User: The target is a NUDIX domain-containing protein from Shimazuella, possibly just one domain of it: MQVLQTYHDVLWLPQPNKISEVLSSDLPPMEQITTVFGLITYKKQILLANLYRGWDLPGGHVEEGESLEETLVREVYEETKVIVEKPALIGYQQMEVLAEKPNEYRYPYPVSYQVHYHAKVRKICDFTGDQETTGRGFFTYEQVKGLENLQLRLGLISHILEKIV

The starting design is a 63-residue minibinder: MKLIRRKDTSDYLKMSFEVDEKDVPEAEKQLREFAGDPELTFIFLFPIPNGKVIVYLLILKEN

Computed backbone of the complex, before any changes:
């Protein structure tokens, strides 16, 4: 387990708070995992989907009776029509709310996790956008640095892009 | 093997099965033969108590 970067007092969480990017081959507690995201690599680029919130990593919530790896493969295909090789756990974002629990706070408290899996592209199928996903693309690290939704994941992204040949 | 869950959509078919650990290799073989196309097929294994395994089958559908 290795902490790559730590961010304090992120505006969209109750404050004070702390978000850490963590490399880990071990899962955090399953009950505290909110989301699975894919770091899908192709020629030193990563796959992004253009969602209602803008360009972001493909991913989503675990459905009942699904494994985490199954969730990743399914979400990446649903959102981008990219078929991946078998995913491998890289680590997670650890979100710590240091404030007293707000009445309307719906996530695990005081700690929750967004886990991140790496996978290589197996096949790029035809993509036709819809109301939820209007685009997909492969982005270099320099392009990712300019994207608002990716700013708190730059440590994990740069790590995986440096590790692949 | 005992079917636990099945979901069939325009993008995929997914199923899960409870299988005795000893029977997992044969179950995988049968499920891959059922699925047909290895490019579209994923199998994940999750051990559970009492020598059993949950076998997850995901078959992606090309449009």
């Amino acid at each position: 387990m290795q902490v790559l970067q730590t961010y304090h007092d992120v505006l969209w969480l109750p404050q004070p708070n702390k978000i850490s990017e963590v490399l880990s081959s071990d899962l955090p507690p399953m009950e505290q995992i909110t989301t699975v995201f894919g770091l899908i690599t192709y020629k030193k680029q990563i796959l992004l989907a253009n969602l209602y919130r803008g360009w972001d990593l493909p991913g989503g919530h675990v459905e009942e009776g699904e494994s985490l790896e199954e969730t990743l493969v399914r979400e990446v295909y649903e959102e981008t029509k990219v078929i991946v090789e078998k995913p491998a756990l890289i680590g997670y974002q650890q979100m710590e709310v240091l404030a007293e629990k707000p009445n309307e706070y719906r996530y695990p408290y005081p700690v929750s996790y967004q886990v991140h899996y790496h996978a290589k592209v197996r096949k790029i199928c035809d993509f036709t956008g819809d109301q939820e996903t209007t685009g997909r693309g492969f982005f270099t690290y320099e392009q990712v640095k300019g994207l608002e939704n990716l700013q708190l994941r730059l440590g994990l992204i740069s790590h995986i892009l440096e590790k692949i040949v | 093997m005992k079917l636990i869950r099945r979901k069939d959509t325009s993008d995929y078919l997914k199923m899960s099965f409870e299988v005795d650990e000893k029977d997992v290799p044969e179950a995988e073989k049968q499920l891959r033969e059922f699925a047909g196309d290895p490019e579209l097929t994923f199998i994940f294994l999750f051990p559970i108590p009492n020598g059993k395994v949950i076998v997850y089958l995901l078959i992606l559908k090309e449009n």

Where do they meet?

Reply: The binder's strands lie against a target helix carrying E69, E70, V73, R74, Y77 and E78. Nearby on the target are the acidic loop E63 to S67, the strand residues I83 and V84, and R122 and K123. Below, residues numbered 63 or higher are the target's, and the rest are the binder's. All structures and outcomes here are computed, and none is measured.

User: What do M15Q and Y56T do together? In strand 2, M15 has no steady target contact, while Y56 in strand 4 rests against target E66, S67 and E70.

Reply: The design scores above the start and becomes the best design so far. Q15 stays off the target, T56 touches only E70, and binder K14 gains a salt bridge to E70. A large ring seems unnecessary at 56, though neither change can be credited alone.

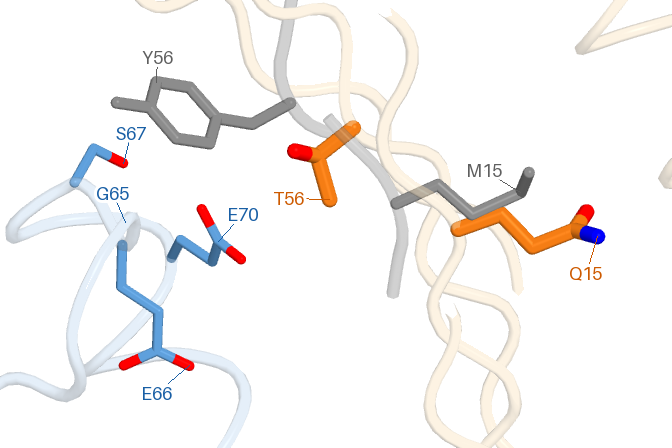
Y56T and M15Q with target G65, E66, S67 and E70, showing old side chains in gray, new ones in orange and target residues in blue. Throughout, dashed lines are the polar contacts of just the one model drawn; the description keeps to bonds found in a majority of the models.

User: And D11E? This loop aspartate touches target Y77 and forms a salt bridge with K81.

Reply: It is predicted to bind more weakly, so D11 stays. Glutamate keeps the bridge but trades Y77 for E78, probably pressing like charges together.

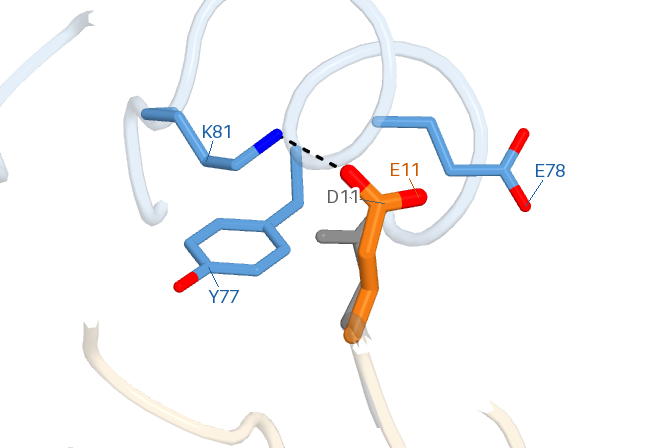
D11E beside target Y77, E78 and K81.

User: L60, in strand 4, lies against target Y77 and I83. What about L60F?

Reply: It is superior by the score and is carried forward. F60 keeps those neighbors and also reaches V73 and R74. The larger ring likely covers this mostly nonpolar patch more fully.

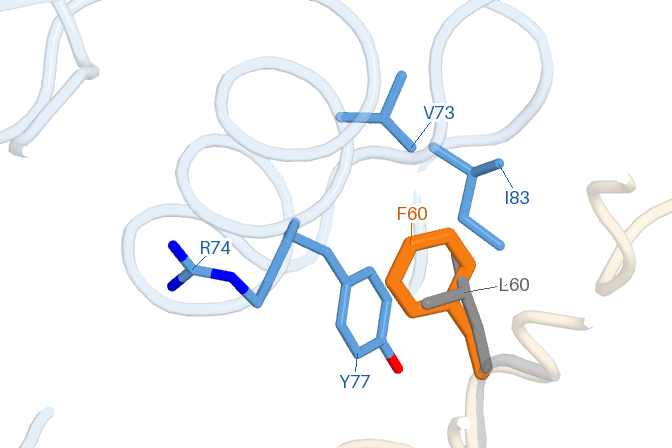
L60F with target V73, R74, Y77 and I83.

User: T56 touches target E70. How does T56R fare?

Reply: It scores about level with the best design so far and is not kept. R56 forms a salt bridge with E70 and a hydrogen bond to the G65 backbone. Binder F44 loses E69 and V73, however, which may cancel the gain.

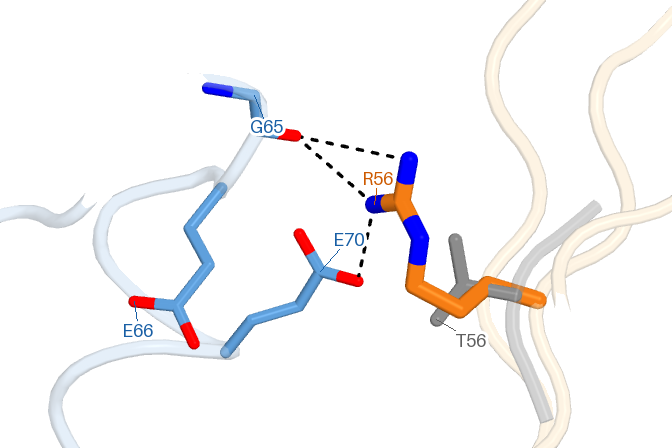
T56R near target G65, E66 and E70.

User: What about Y12D, where the strand 2 tyrosine lies on target R74 and E78?

Reply: Predicted binding is far weaker, and Y12 remains. Aspartate gives up that packing and sits near the negative E78, while binder D11 loses Y77. Lost surface and repulsion probably both contribute.

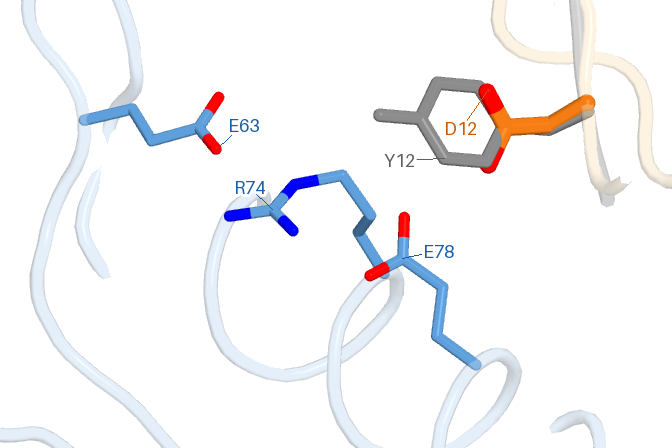
Y12D with target E63, R74 and E78.

User: Suppose D11E comes with F42H. D11 meets target Y77 and K81, close to E78, and F42 in strand 3 covers V73, I83 and R122.

Reply: The score is essentially unchanged, and neither is adopted. E11 again moves onto E78. H42 retains V73 and exchanges its other contacts for a hydrogen bond to the V84 backbone. Since D11E alone was unfavorable, histidine may be compensating.

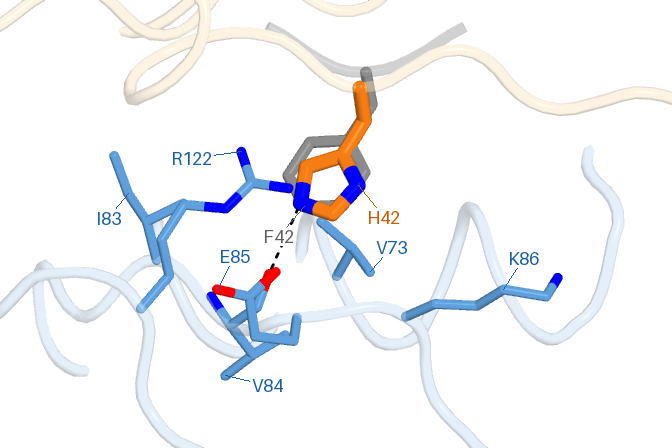
F42H among target V73, I83, V84, E85, K86 and R122.

User: L58, in strand 4, only grazes target V73. What does L58R do?

Reply: It scores far below the best design so far and is dropped. R58 forms salt bridges with E66 and E70 but lies against the positive R74. Binder K14 loses its bridge to E66, and F60 loses R74, so arginine seems to disrupt more than it adds.

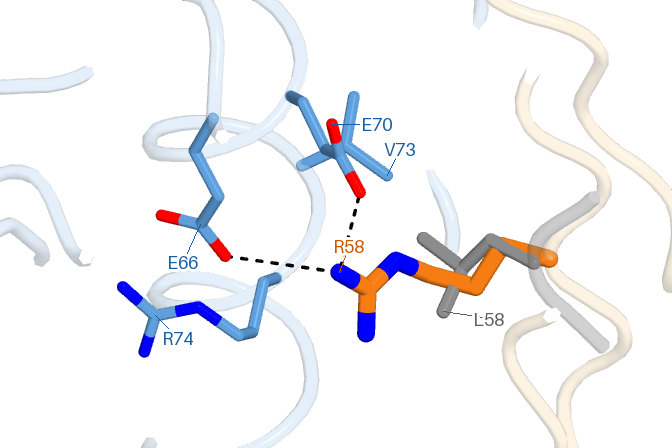
L58R with target E66, E70, V73 and R74.

User: How about K7Y with F44K? K7 in strand 1 pairs with target E63, and F44 in strand 3 rests on E69, E70 and V73.

Reply: The pair is far inferior by the score and is discarded. Y7 finds no lasting contact. K44 forms a salt bridge with E69 but leaves V73 and approaches the positive K86. Either the lost charge pair or the lost ring could be responsible.

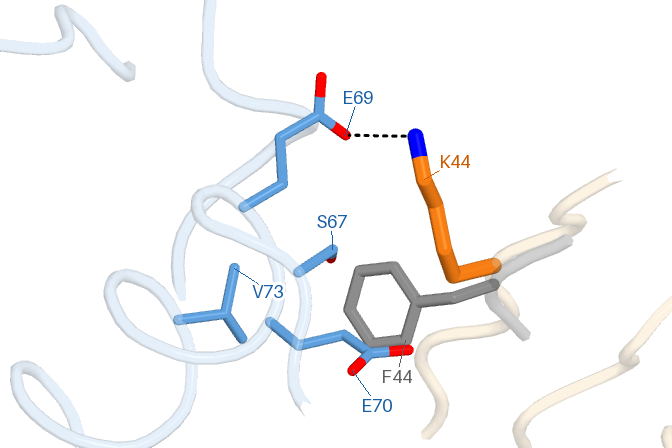
F44K beside target S67, E69, E70 and V73.

User: And the loop changes P38D and E62R? The P38 backbone hydrogen-bonds to target R122, while E62 pairs with K123 and touches C125.

Reply: This design is predicted to bind far more weakly and is set aside. D38 preserves the backbone bond, but R62 loses C125 and puts a positive charge by K123. That reversal is the likelier cause, although losing proline's rigidity could also matter.

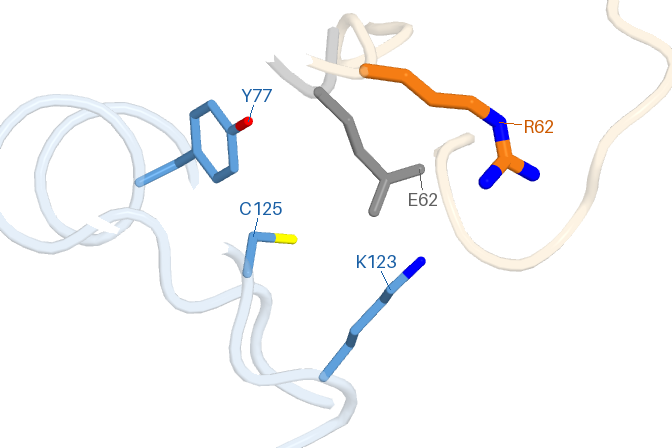
E62R with target Y77, K123 and C125.

User: Loop residue L40 just brushes target I83. What happens with L40Q?

Reply: It scores below the best design so far, so leucine stays. Q40 actually makes fuller contact with I83, so the contacts do not explain the drop. Perhaps a polar amide suits that nonpolar neighbor poorly.

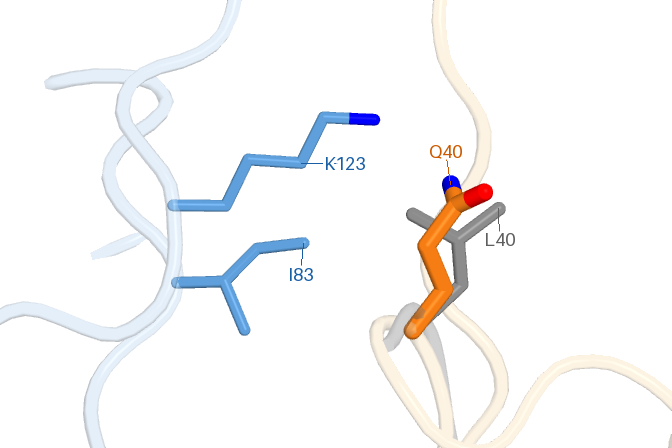
L40Q near target I83 and K123.

User: What about Y12K plus E39K? Y12 sits on target R74 and E78. Loop residue E39 pairs with K123, and its backbone bonds to R122.

Reply: The design is far inferior by the score and is not kept. No reliable binding arrangement emerges, so its contacts cannot be described. Lysines near the positive R74 and K123 might be repelled, but the two effects cannot be separated.

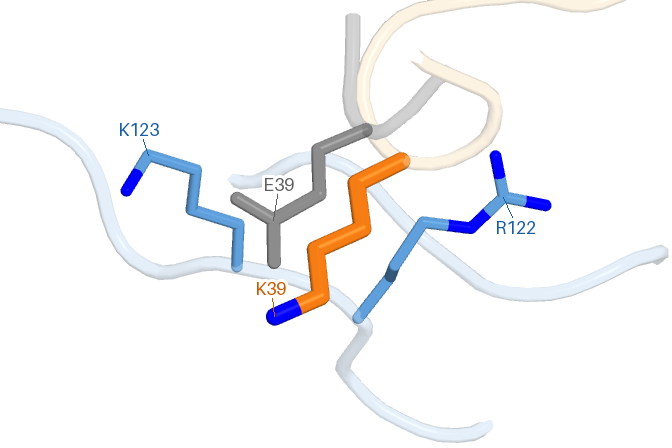
E39K with target R122 and K123.

User: K14, in strand 2, forms a salt bridge with target E66 and lies near R74. How does K14A do?

Reply: It is predicted to bind more tightly and becomes the best design so far. A14 hardly reaches E70, while binder R5 gains a salt bridge to that glutamate. Removing a positive charge beside R74 may be worth more than the lost bridge.

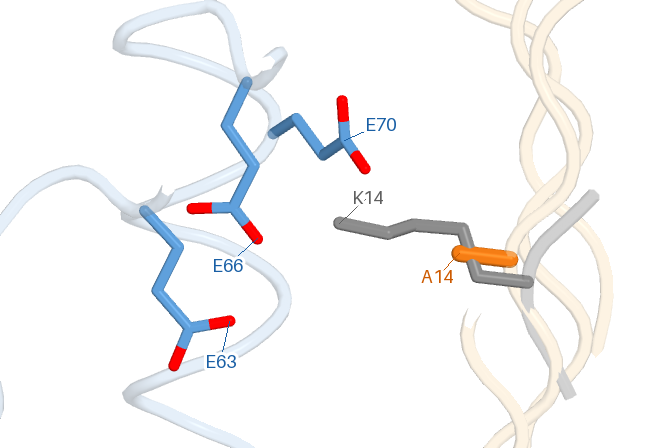
K14A near target E63, E66 and E70.

User: Now take T56F with F60L. T56 only skims target E70, and F60 covers V73, R74, Y77 and I83.

Reply: The result is about even by the score, and neither change is kept. The binder shifts, with F56 on E70 and V73, and L60 holding only Y77 and I83. The ring at 56 may make up for the one removed at 60.

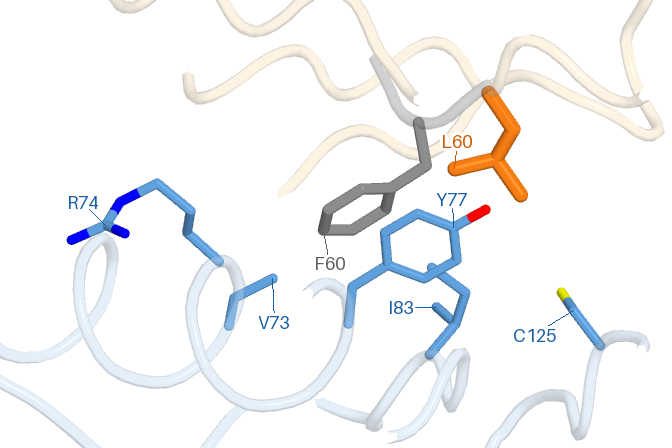
F60L with target V73, R74, Y77, I83 and C125.

User: What does T56R do with A14 in place and T56 scarcely touching target E70?

Reply: Predicted binding is again about the same, so T56 stays. R56 pairs with E70, while binder R5 switches from E70 to E64 and F44 loses V73. The new bridge apparently just replaces an existing one.

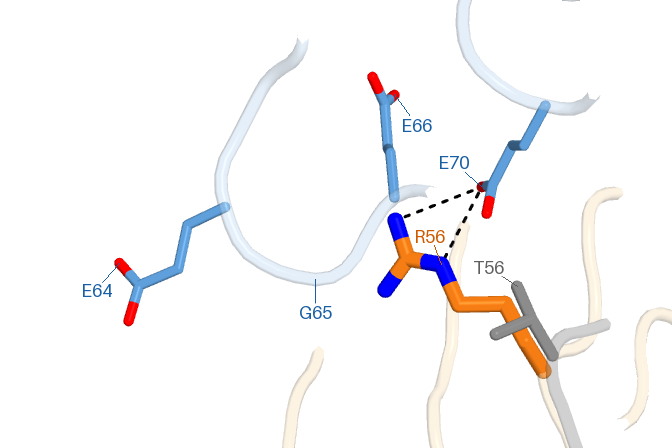
T56R beside target E64, G65, E66 and E70.

User: And S16T with F42H? S16, in strand 2, has no steady target contact, and F42 touches V73, I83, V84 and R122.

Reply: They score on a par with the best design so far and are left out. T16 stays clear of the target. H42 touches V73 and E85 and again bonds to the V84 backbone, which may offset the lost packing.

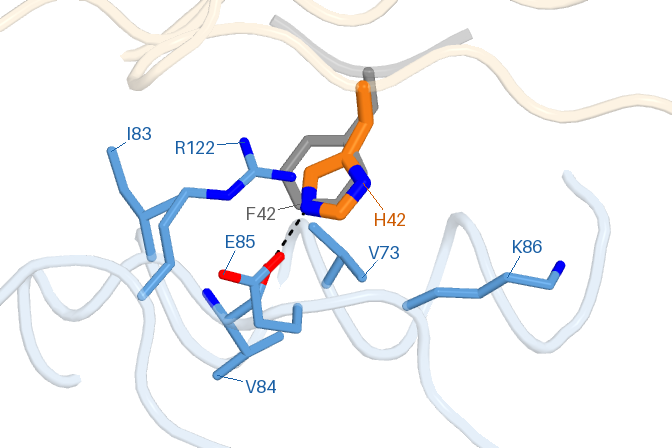
F42H with target V73, I83, V84, E85, K86 and R122.

User: What about F42V with F46Q? F42 has those same neighbors, and F46 in strand 3 only brushes target S67.

Reply: This pair is inferior by the score and is dropped. Q46 remains marginal, while V42 hardly reaches V73 and R122. Valine is probably too short and lacks histidine's hydrogen bond, though F46Q may contribute.

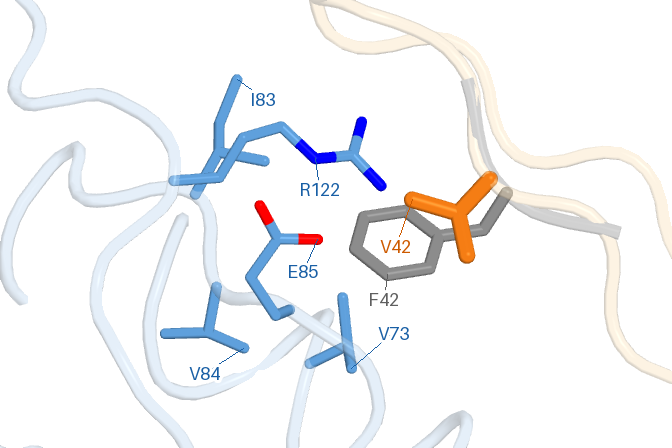
F42V among target V73, I83, V84, E85 and R122.

User: Y12 still rests on target R74 and E78. How does Y12D fare alongside A14?

Reply: It scores below the best design so far, and tyrosine is retained. D12 again loses the packing and faces E78, suggesting that the ring matters with or without K14.

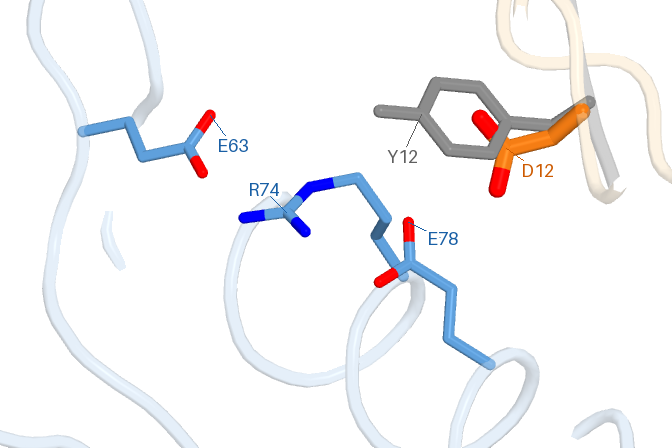
Y12D near target E63, R74 and E78.

User: D11 touches target Y77 and pairs with K81, near E78. What does D11R do?

Reply: It is predicted to bind far more weakly, so D11 stays. R11 touches Y77 and K81, bonds to the E78 backbone and forms a salt bridge with D130. Those gains do not explain the result. Losing the charge pair with K81 may outweigh them.

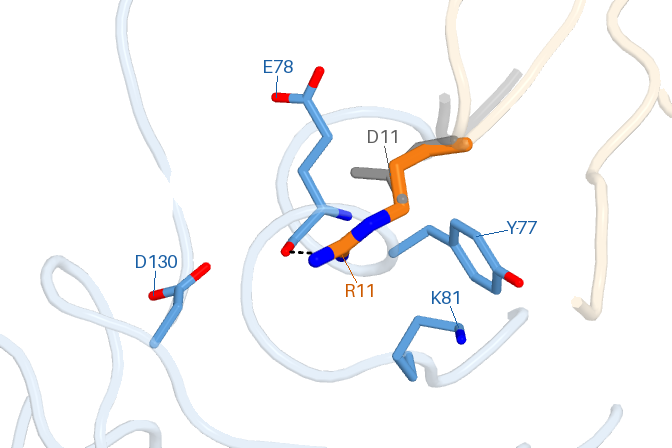
D11R with target Y77, E78, K81 and D130.

User: And F44I with F60Y? F44 lies on target E69, E70 and V73, and F60 on V73, R74, Y77 and I83.

Reply: The design scores below the best design so far and is not adopted. Both positions lose V73, Y60 also loses R74, and binder F42 slides off I83 and R122. Poorer cover of the nonpolar patch is a plausible cause, with neither change singled out.

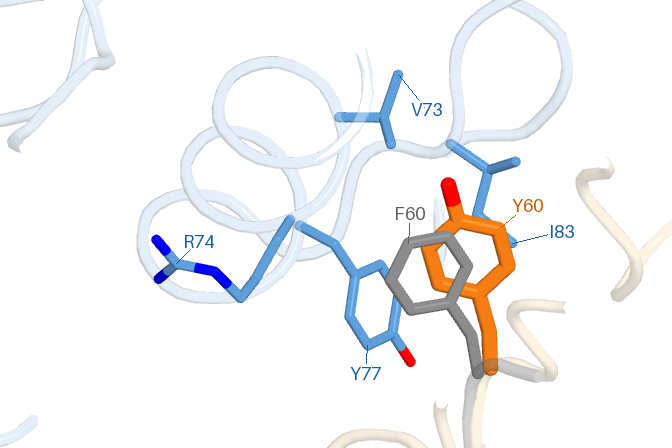
F60Y beside target V73, R74, Y77 and I83.

User: Which design is best overall?

Reply: The one carrying K14A, M15Q, Y56T and L60F, which scores far above the start and has a confidently predicted interface: MKLIRRKDTSDYLAQSFEVDEKDVPEAEKQLREFAGDPELTFIFLFPIPNGKVIVTLLIFKEN

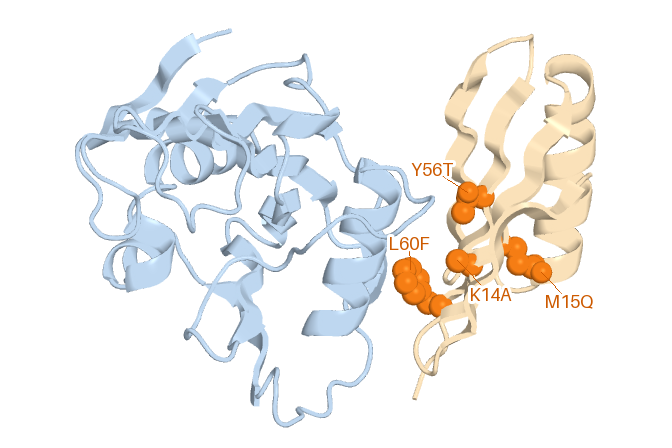
The whole final complex, with the target in pale blue, the binder in pale orange and side chains that differ from the start as orange spheres.

User: What does this target want from a binder?

Reply: The predictions favor aromatic cover around target V73 and I83, supplied by binder F42, F44 and F60, with Y12 lying over R74 and E78. Histidine appears tolerated at 42. Around this core, they favor a short acid at 11 for target K81 and acids at 39 and 62 for K123. The binder's R5 and K7 pair with E70 and E63, while backbone hydrogen bonds hold R122 and Y77. Several of these preferences rest on paired changes and are less certain.

Alanine is favored over lysine at 14, and threonine suffices at 56, where arginine adds nothing. The predictions argue against positive side chains close to target R74, K81 or K123, acids crowding E78, polar replacements for L40 or L58, and shrinking the core rings without compensation. An added salt bridge is no guarantee of tighter predicted binding, especially when it displaces existing contacts.